# Designing a minibinder against a cupin barrel protein

The target was the Cupin 2 conserved barrel domain protein from the Terrabacteria group.

Target sequence: MQVIRKGSAPVERGTTFTGETTLERYLAGGAEGISLSVVHFKDGSRTHWHEHPGEQILFILEGRGRVGTEDEEIEVGPGDVIYTGPGERHWHGAAPGASMTHISITRGGPPVWGEPPE

Starting binder: QSEAEEMLELFDETARREGKEAARQILGEEQDRRFSADGFQAAFDAVLKLAKEKGREDVVDALNSAFV

Predicted structure:
């Protein structure tokens, strides 16, 4: 059993985002484990398009978010859960003019990154 | 030579030969191959720490791109 305290993870800058985004990595599990991070999006920042080899769960903690696939864009807020399956190409981030913080839980290894969303 | 130093060397060799995008991919794949779930976090943290100590922002960015 392991307890990892809030705020104990270094704050890192994200590089596959359209704007200012920082992350706190709490668990790094690789392809066979679970990874957990807290990601802070500012001023409408969004991920680039990406897909994971395994599952991704987002839990919205604060602010106003948007998530998108090729077919839809959906606004999300605190308490909402987003699930993406293996290979499901998507993006997520803060709504225009807003900030957003979410937990990200992933399995199966690192994402495959694509282009910035429009 | 530590495993963290080997990973930095692998990144550099791949980046010179095939470019930085390929180096990012090979770095992730090799870490997944070498480390079980129980040891992965410690090994990941060791590579990240070494990269920061050496001012290797290219490696730091590659490692952090695994989280979103």
């Amino acid at each position: 059993m392991q307890v990892i305290r809030k705020g104990s993870a270094p704050v890192e800058r994200g590089t596959t985002f359209t704007g200012e985004t920082t992350l706190e990595r709490y668990l790094a599990g690789g392809a066979e484990g679970i990874s957990l991070s807290v990601v802070h999006f500012k001023d409408g920042s969004r991920t680039h398009w990406h897909e994971h080899p395994g599952e991704q769960i987002l839990f919205i903690l604060e602010g106003r978010g948007r998530v998108g696939t090729e077919d839809e864009e959906i606004e999300v807020g605190p308490g909402d859960v987003i699930y993406t399956g293996p290979g499901e190409r998507h993006w997520h981030g803060a709504a225009p003019g807003a900030s957003m913080t979410h937990i990200s839980i992933t399995r199966g290894g690192p994402p495959v990154w694509g282009e910035p969303p429009e | 030579q530590s495993e963290a130093e080997e990973m930095l060397e692998l990144f550099d060799e791949t980046a010179r030969r095939e470019g930085k995008e390929a180096a990012r991919q090979i770095l992730g794949e090799e870490q997944d191959r070498r480390f079980s779930a129980d040891g992965f976090q410690a090994a990941f943290d060791a590579v990240l720490k070494l990269a920061k100590e050496k001012g290797r922002e290219d490696v730091v960015d590659a490692l952090n791109s695994a989280f979103v």

All structures and binding changes described here were predicted by computer for each variant, and none was measured.

## The binder's helices and C-terminal tail

Relative to the starting binder, the first parent, Ser65Met weakened the predicted association with the target. Methionine offered helix 4 a longer, more hydrophobic side chain, but neither version could be placed reliably on the target, so no contact explained the loss.

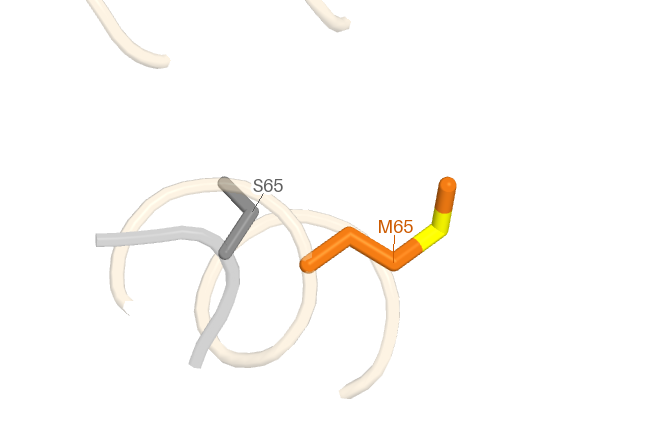
Ser65Met with the old binder overlaid on the new pose, the old side chain gray and the new one orange; target residues, blue in close-ups, are too distant to appear. Here and below, any dashes link polar atoms that lie close in one sampled model; a bond that most other predictions lack is treated as absent in the text.

Predicted affinity following Lys49Arg, Asp61Phe and Ala66Met turned out about the same. In helix 4, Phe61 lay against target Thr15 and Met66 against target Pro110, while Arg49 in helix 3 found no lasting partner. Contacts had appeared, but without a gain, and the parent was retained.

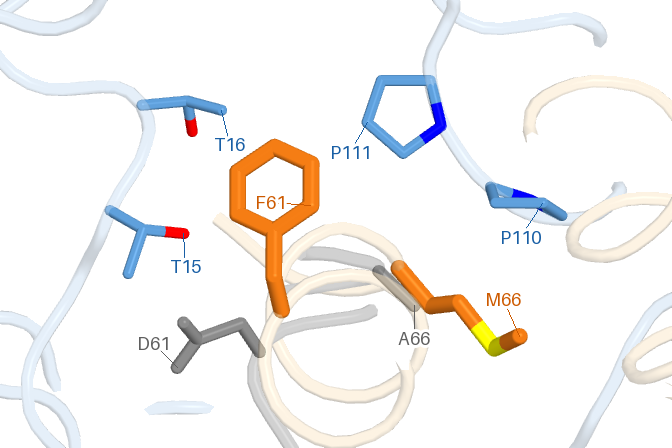
Asp61Phe and Ala66Met with target Thr15, Thr16, Pro110 and Pro111.

With Thr14Ser in helix 1, Asp61Phe and Ser65Met, the complex was expected to be less stable. The pose remained uncertain, so the loss could not be traced to any one edit.

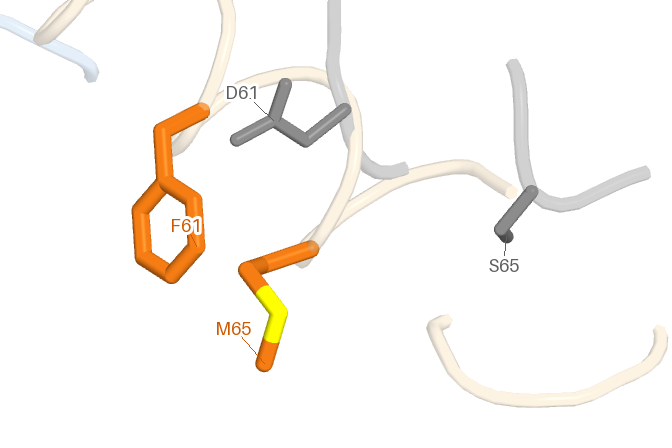
Ser65Met and Asp61Phe with the old binder overlaid on the new pose and no target residue near enough to draw.

The Val68Met design was predicted to engage the target less strongly than the parent did. It exchanged a branched side chain for a flexible one at the binder's C-terminus, with no dependable pose to show why that mattered.

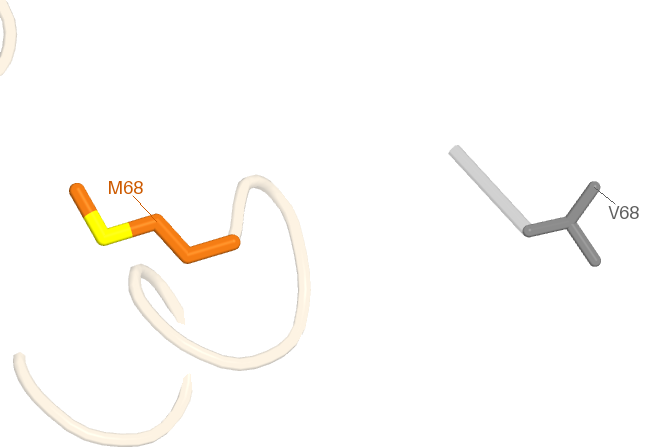
Val68Met with the old binder overlaid on the new pose and no target residue in range.

The modelled effect of Glu21Asn, Asp61Phe and Ser65Met was detrimental. Removing negative charges from helices 2 and 4 and adding two hydrophobic side chains still left the binder without a settled position.

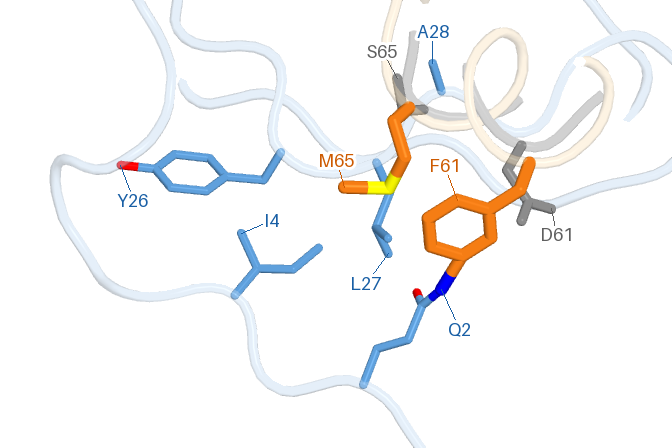
Ser65Met and Asp61Phe with the old binder overlaid on the new pose, alongside target Gln2, Ile4, Tyr26, Leu27 and Ala28.

For Phe44Asp, computed binding was likely about equal to the parent's. Asp44 in helix 3 formed a salt bridge with target Arg25 and touched target Ala28. The charge pairing may only have made up for the lost aromatic ring, and the edit was not kept.

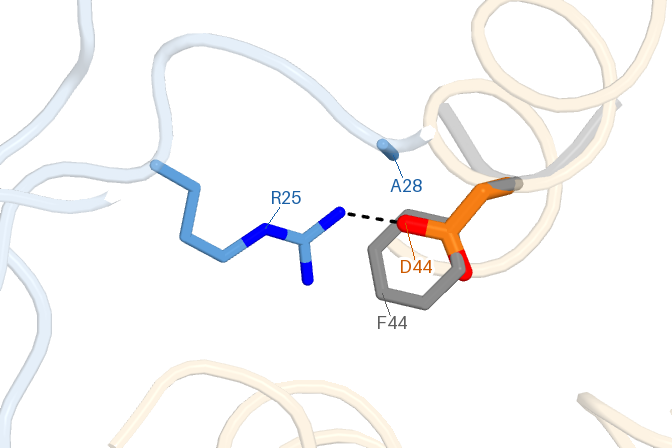
Phe44Asp with target Arg25 and Ala28.

Relative to the parent, Val60Arg weakened the predicted association. It put a long, positive side chain in place of a small hydrophobic one in helix 4, but both poses were too uncertain to supply a reason.

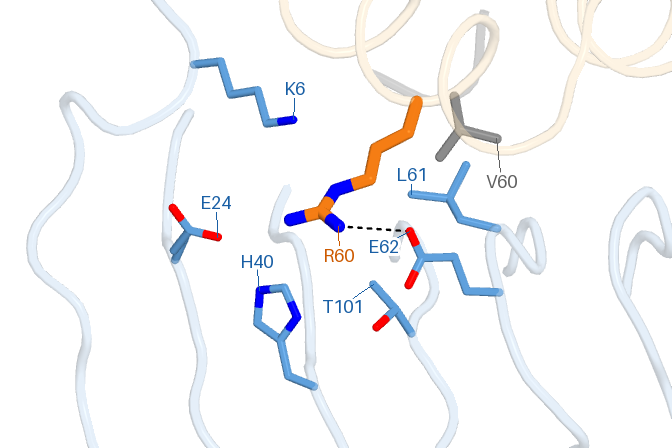
Val60Arg with the old binder overlaid on the new pose, alongside target Lys6, Glu24, His40 and Glu62.

## Around target Pro110 and Trp113

Predicted affinity following Glu21Asn, Ser65Met and Ala66Met turned out higher, and this design became the parent. Where there had been no reliable pose, Met65 now nestled among target Gly14, Thr16, Phe17 and Trp113, and its backbone hydrogen-bonded to that tryptophan. Asn21 rested against target Val112 and Trp113 and bonded to the latter's backbone, while Met66 grazed target Pro110 and Pro111.

Flexible methionine suits aromatic neighbors, and an asparagine amide pairs readily with exposed backbone. Yet Ser65Met had lost ground alone, and also alongside Glu21Asn and Asp61Phe, so the gain seemed to depend on the combination.

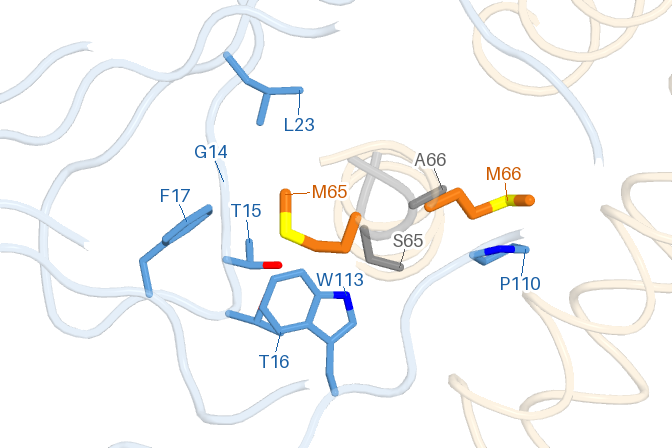
Ser65Met and Ala66Met with target Gly14, Thr16, Phe17, Pro110 and Trp113.

With Gln25Ile, Phe40Leu and Met66Leu, the complex was expected to be far less stable. In the parent, Gln25 in helix 2 hydrogen-bonded to the backbone of target Pro110, which an isoleucine side chain cannot do. Phe40 in helix 3 covered target Ala28, Gly29 and Gly30, a stretch whose minimal side chains plausibly suit a flat ring better than leucine. Met66 had made only light contact. The pose became uncertain, and the three edits could not be judged separately.

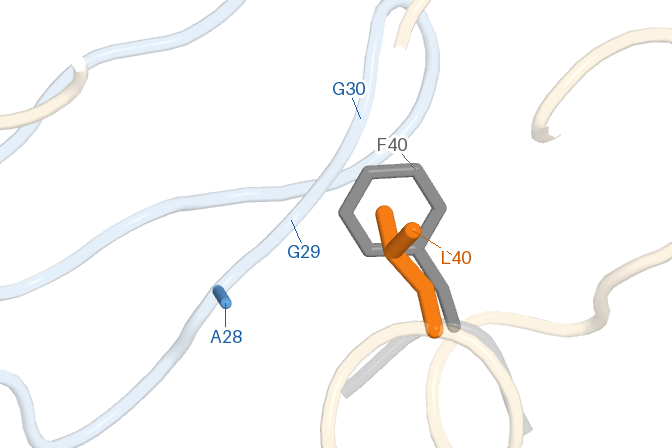
Phe40Leu with target Ala28, Gly29 and Gly30.

The Met66Arg design was predicted to engage the target more strongly than the parent did, and it was carried forward. Arg66 packed against target Pro110, which methionine had only brushed, probably using the hydrocarbon part of its long side chain.

The rest of the interface also shifted. Binder Gln41 gained a backbone-to-backbone hydrogen bond with target Ala28, Asn64 bonded to target Glu12, and Val68 reached target Thr47. Meanwhile binder Asn21 lost target Val112 and its bond to target Trp113, and Arg24 left target Pro110. The gain may therefore have come from how the whole binder sat.

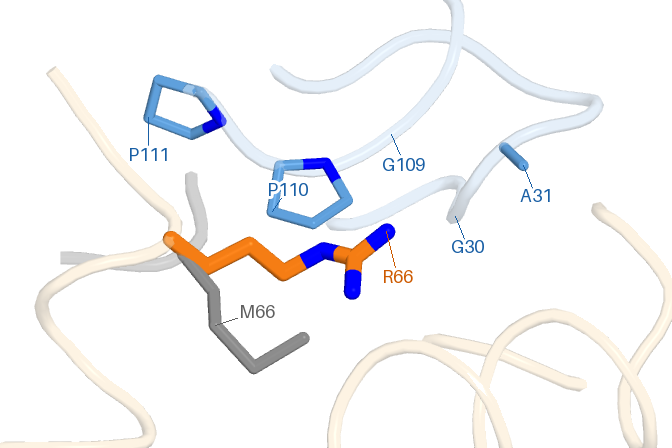
Met66Arg with target Gly30, Ala31, Gly109, Pro110 and Pro111.

## The target's Glu12 to Thr15 loop and Arg25

The modelled effect of Asp61Phe on this parent was severely detrimental. Asp61 had rested on target Thr15, and with phenylalanine the binder no longer had a dependable pose. A bulky ring may have fitted poorly beside this polar loop once the binder was seated there.

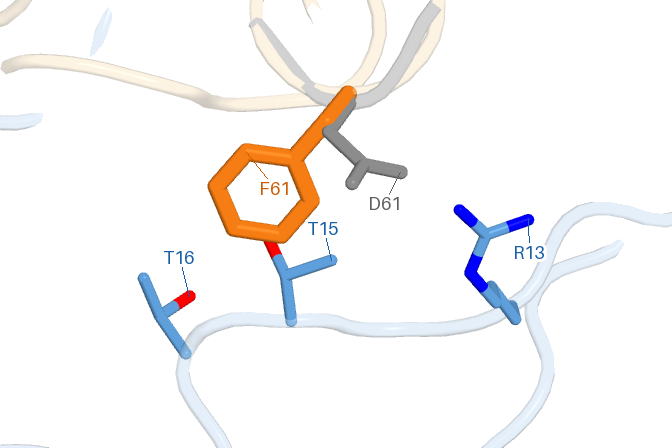
Asp61Phe overlaid on the earlier design's pose, with target Arg13, Thr15 and Thr16.

For Asp45Gly, Val60Lys and Asn64Gln, computed binding was likely far worse than the parent's, and the pose was again uncertain. Glycine removed the salt bridge from binder Asp45 to target Arg25 and could also have loosened helix 3. Asn64 had packed and hydrogen-bonded against target Glu12, a fit that the longer glutamine might not reproduce. Val60 had only skimmed that glutamate. Any of the three edits could have contributed.

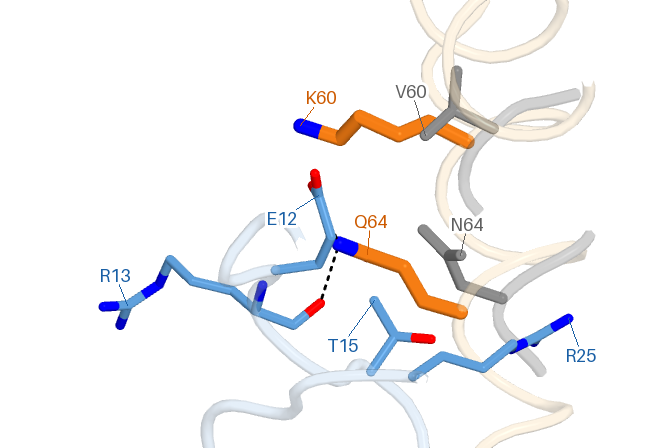
Asn64Gln and Val60Lys with target Glu12, Arg13, Thr15 and Arg25.

## Helix 2 and the target's Gly30 and Ala31

Relative to the parent, Asp32Phe, Ser36Ala and Glu57Gln greatly weakened the predicted association, leaving no reliable pose. Binder Asp32 had touched target Ala31 and hydrogen-bonded to its backbone, a bond unavailable to a phenyl ring. Ser36, in a binder loop, had only grazed target Glu32, and Glu57 in helix 4 had no regular partner. Asp32Phe was thus the likeliest cause, although it was never tested alone.

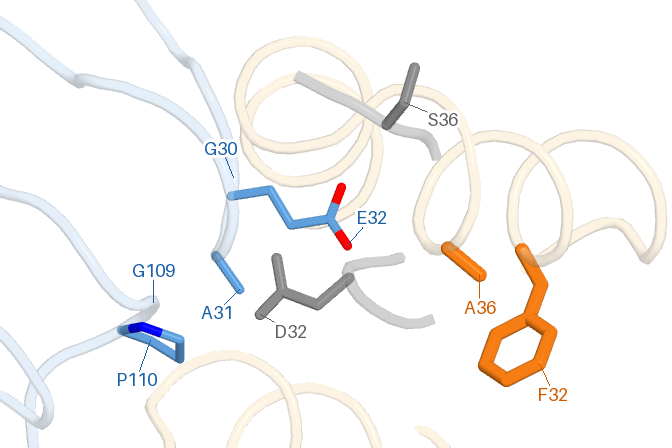
Asp32Phe and Ser36Ala overlaid on the earlier design's pose, with target Gly30, Ala31, Glu32 and Pro110.

Predicted affinity following Gly28Ala, Lys49Arg and Arg66Met turned out higher, making this design the parent. Binder Gly28 had made no steady contact, whereas the new alanine packed against target Gly30, Ala31 and Pro110. Its methyl group could both fill a small gap and stabilize helix 2. Met66 stayed against target Pro110, and position 49 remained without a partner.

Binder Asn21 and Arg24 recovered their earlier contacts, while Gln41 lost its backbone-to-backbone bond and Val68 left target Thr47 and His50. Since arginine had earlier outperformed methionine at position 66, Gly28Ala was a plausible source of the gain, but no design isolated it.

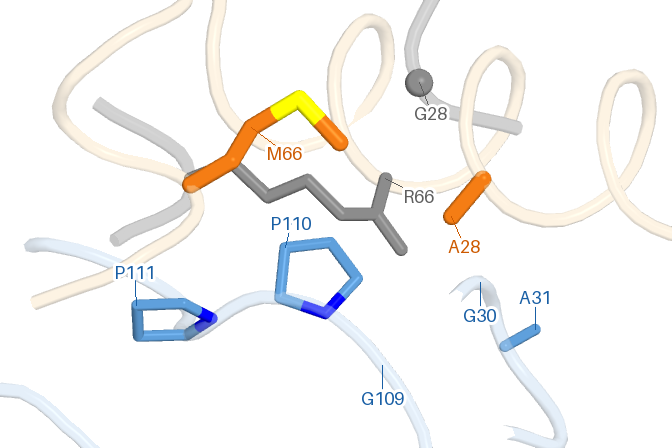
Arg66Met and Gly28Ala with target Gly30, Ala31, Gly109, Pro110 and Pro111.

With Gln31Phe, the complex was expected to be more stable, and the edit was kept. Neither side chain at this helix 2 position made steady contact with the target, so direct packing did not explain the result. Elsewhere, binder Asp61 gained a salt bridge with target Arg13, and Val68 left target Phe17. The ring may have acted indirectly, by adjusting the binder's own packing.

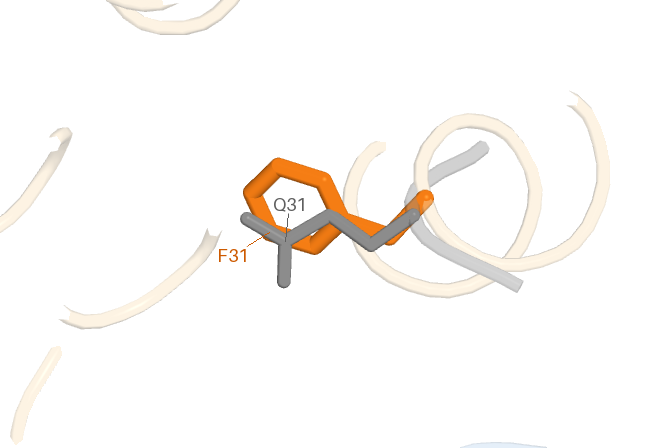
Gln31Phe with no target residue close enough to draw.

## Helix 4 beside target Arg13

The Asp61Phe design built on this parent was predicted to engage the target far less strongly. Phe61 still touched target Thr15, and binder Val68 regained target Phe17, but the salt bridge to target Arg13 was gone. That probably contributed, although the same edit had already been costly in a parent without the bridge, suggesting that size or polarity mattered too.

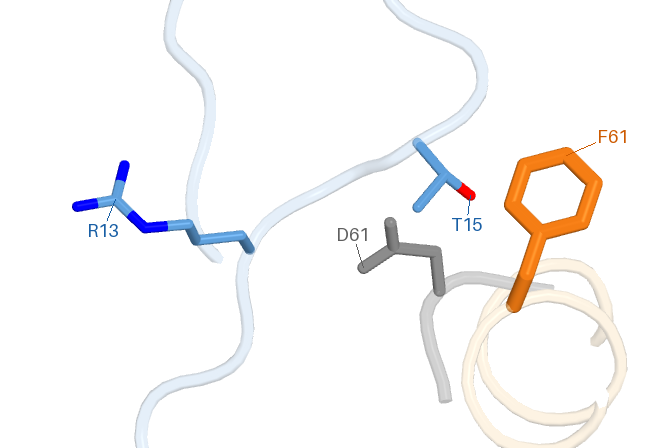
Asp61Phe with target Arg13 and Thr15.

The modelled effect of Glu3Asp, Arg17Lys and Asp61Phe was strongly detrimental. The two helix 1 edits preserved charge and made no steady target contact before or after. Phe61 again kept target Thr15 without the salt bridge, while binder Asn64 lost its hydrogen bond to target Glu12 and Val68 lost its backbone bond to target Ser104. Asp61Phe alone had been enough for a large loss.

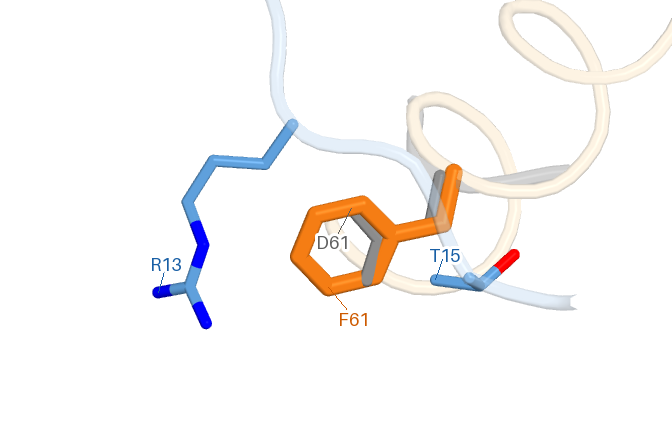
Asp61Phe, in the design also carrying Glu3Asp and Arg17Lys, with target Arg13 and Thr15.

For Glu18Lys, Ala22Lys and Asp61Phe, computed binding was likely far worse than the parent's. Positions 18 and 22, in helices 1 and 2, had no lasting target partner in either form, and Phe61 once more touched target Thr15 but forfeited the salt bridge. Binder Asn21 also lost its hold on target Val112 and Trp113. New contacts from binder Asp32 to target Ala31, and from Val68 to target Phe17 and His50, evidently did not compensate.

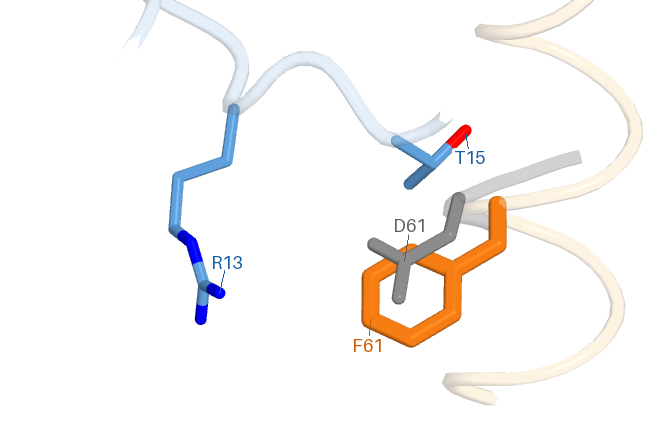
Asp61Phe, in the design also carrying Glu18Lys and Ala22Lys, with target Arg13 and Thr15.

## The whole interface

The best design carried Glu21Asn, Gly28Ala, Gln31Phe, Lys49Arg, Ser65Met and Ala66Met. It was predicted to bind far better than the starting binder, with a confidently modelled interface.

Final binder: QSEAEEMLELFDETARREGKNAARQILAEEFDRRFSADGFQAAFDAVLRLAKEKGREDVVDALNMMFV

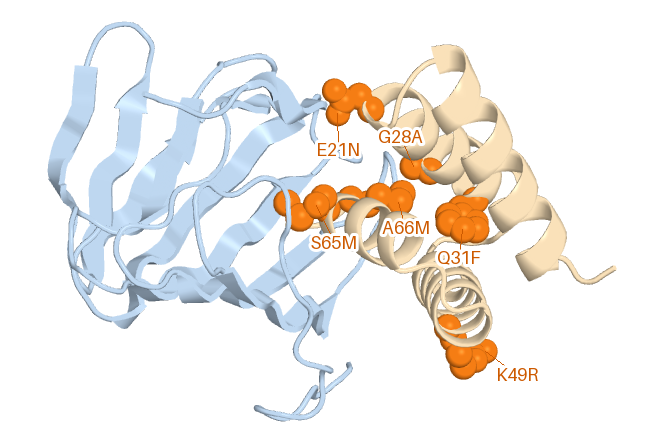
The final complex, with the target pale blue, the binder pale orange and the side chains that differ from the start as orange spheres.

The predictions favored a binder that combined hydrophobic packing with well-placed polar groups. Around target Phe17 and Trp113, that meant a flexible methionine at binder position 65 together with a small amide at 21. Target Pro110 was surrounded by binder Arg24, a compact Ala28 and a long side chain at 66, where both methionine and arginine served. Binder Phe40 covered target Ala28 to Gly30, while Gln41 and Asp32 bonded to nearby target backbone. Phe31 helped without steady contact.

The target's charged residues were met by opposite charges: binder Asp45 for target Arg25, Asp61 for target Arg13, and Lys52 for target Glu12. Binder Asn64 bonded to both target Glu12 and Arg25, and Phe44 and Phe67 packed against that arginine. Several of these positions were never varied or changed only in groups, so their individual worth remained uncertain.

Above all, the predictions argued against phenylalanine at binder position 61 once the interface had formed. They also disfavored combinations that removed the polar groups at 25, 32 or 45 or the ring at 40.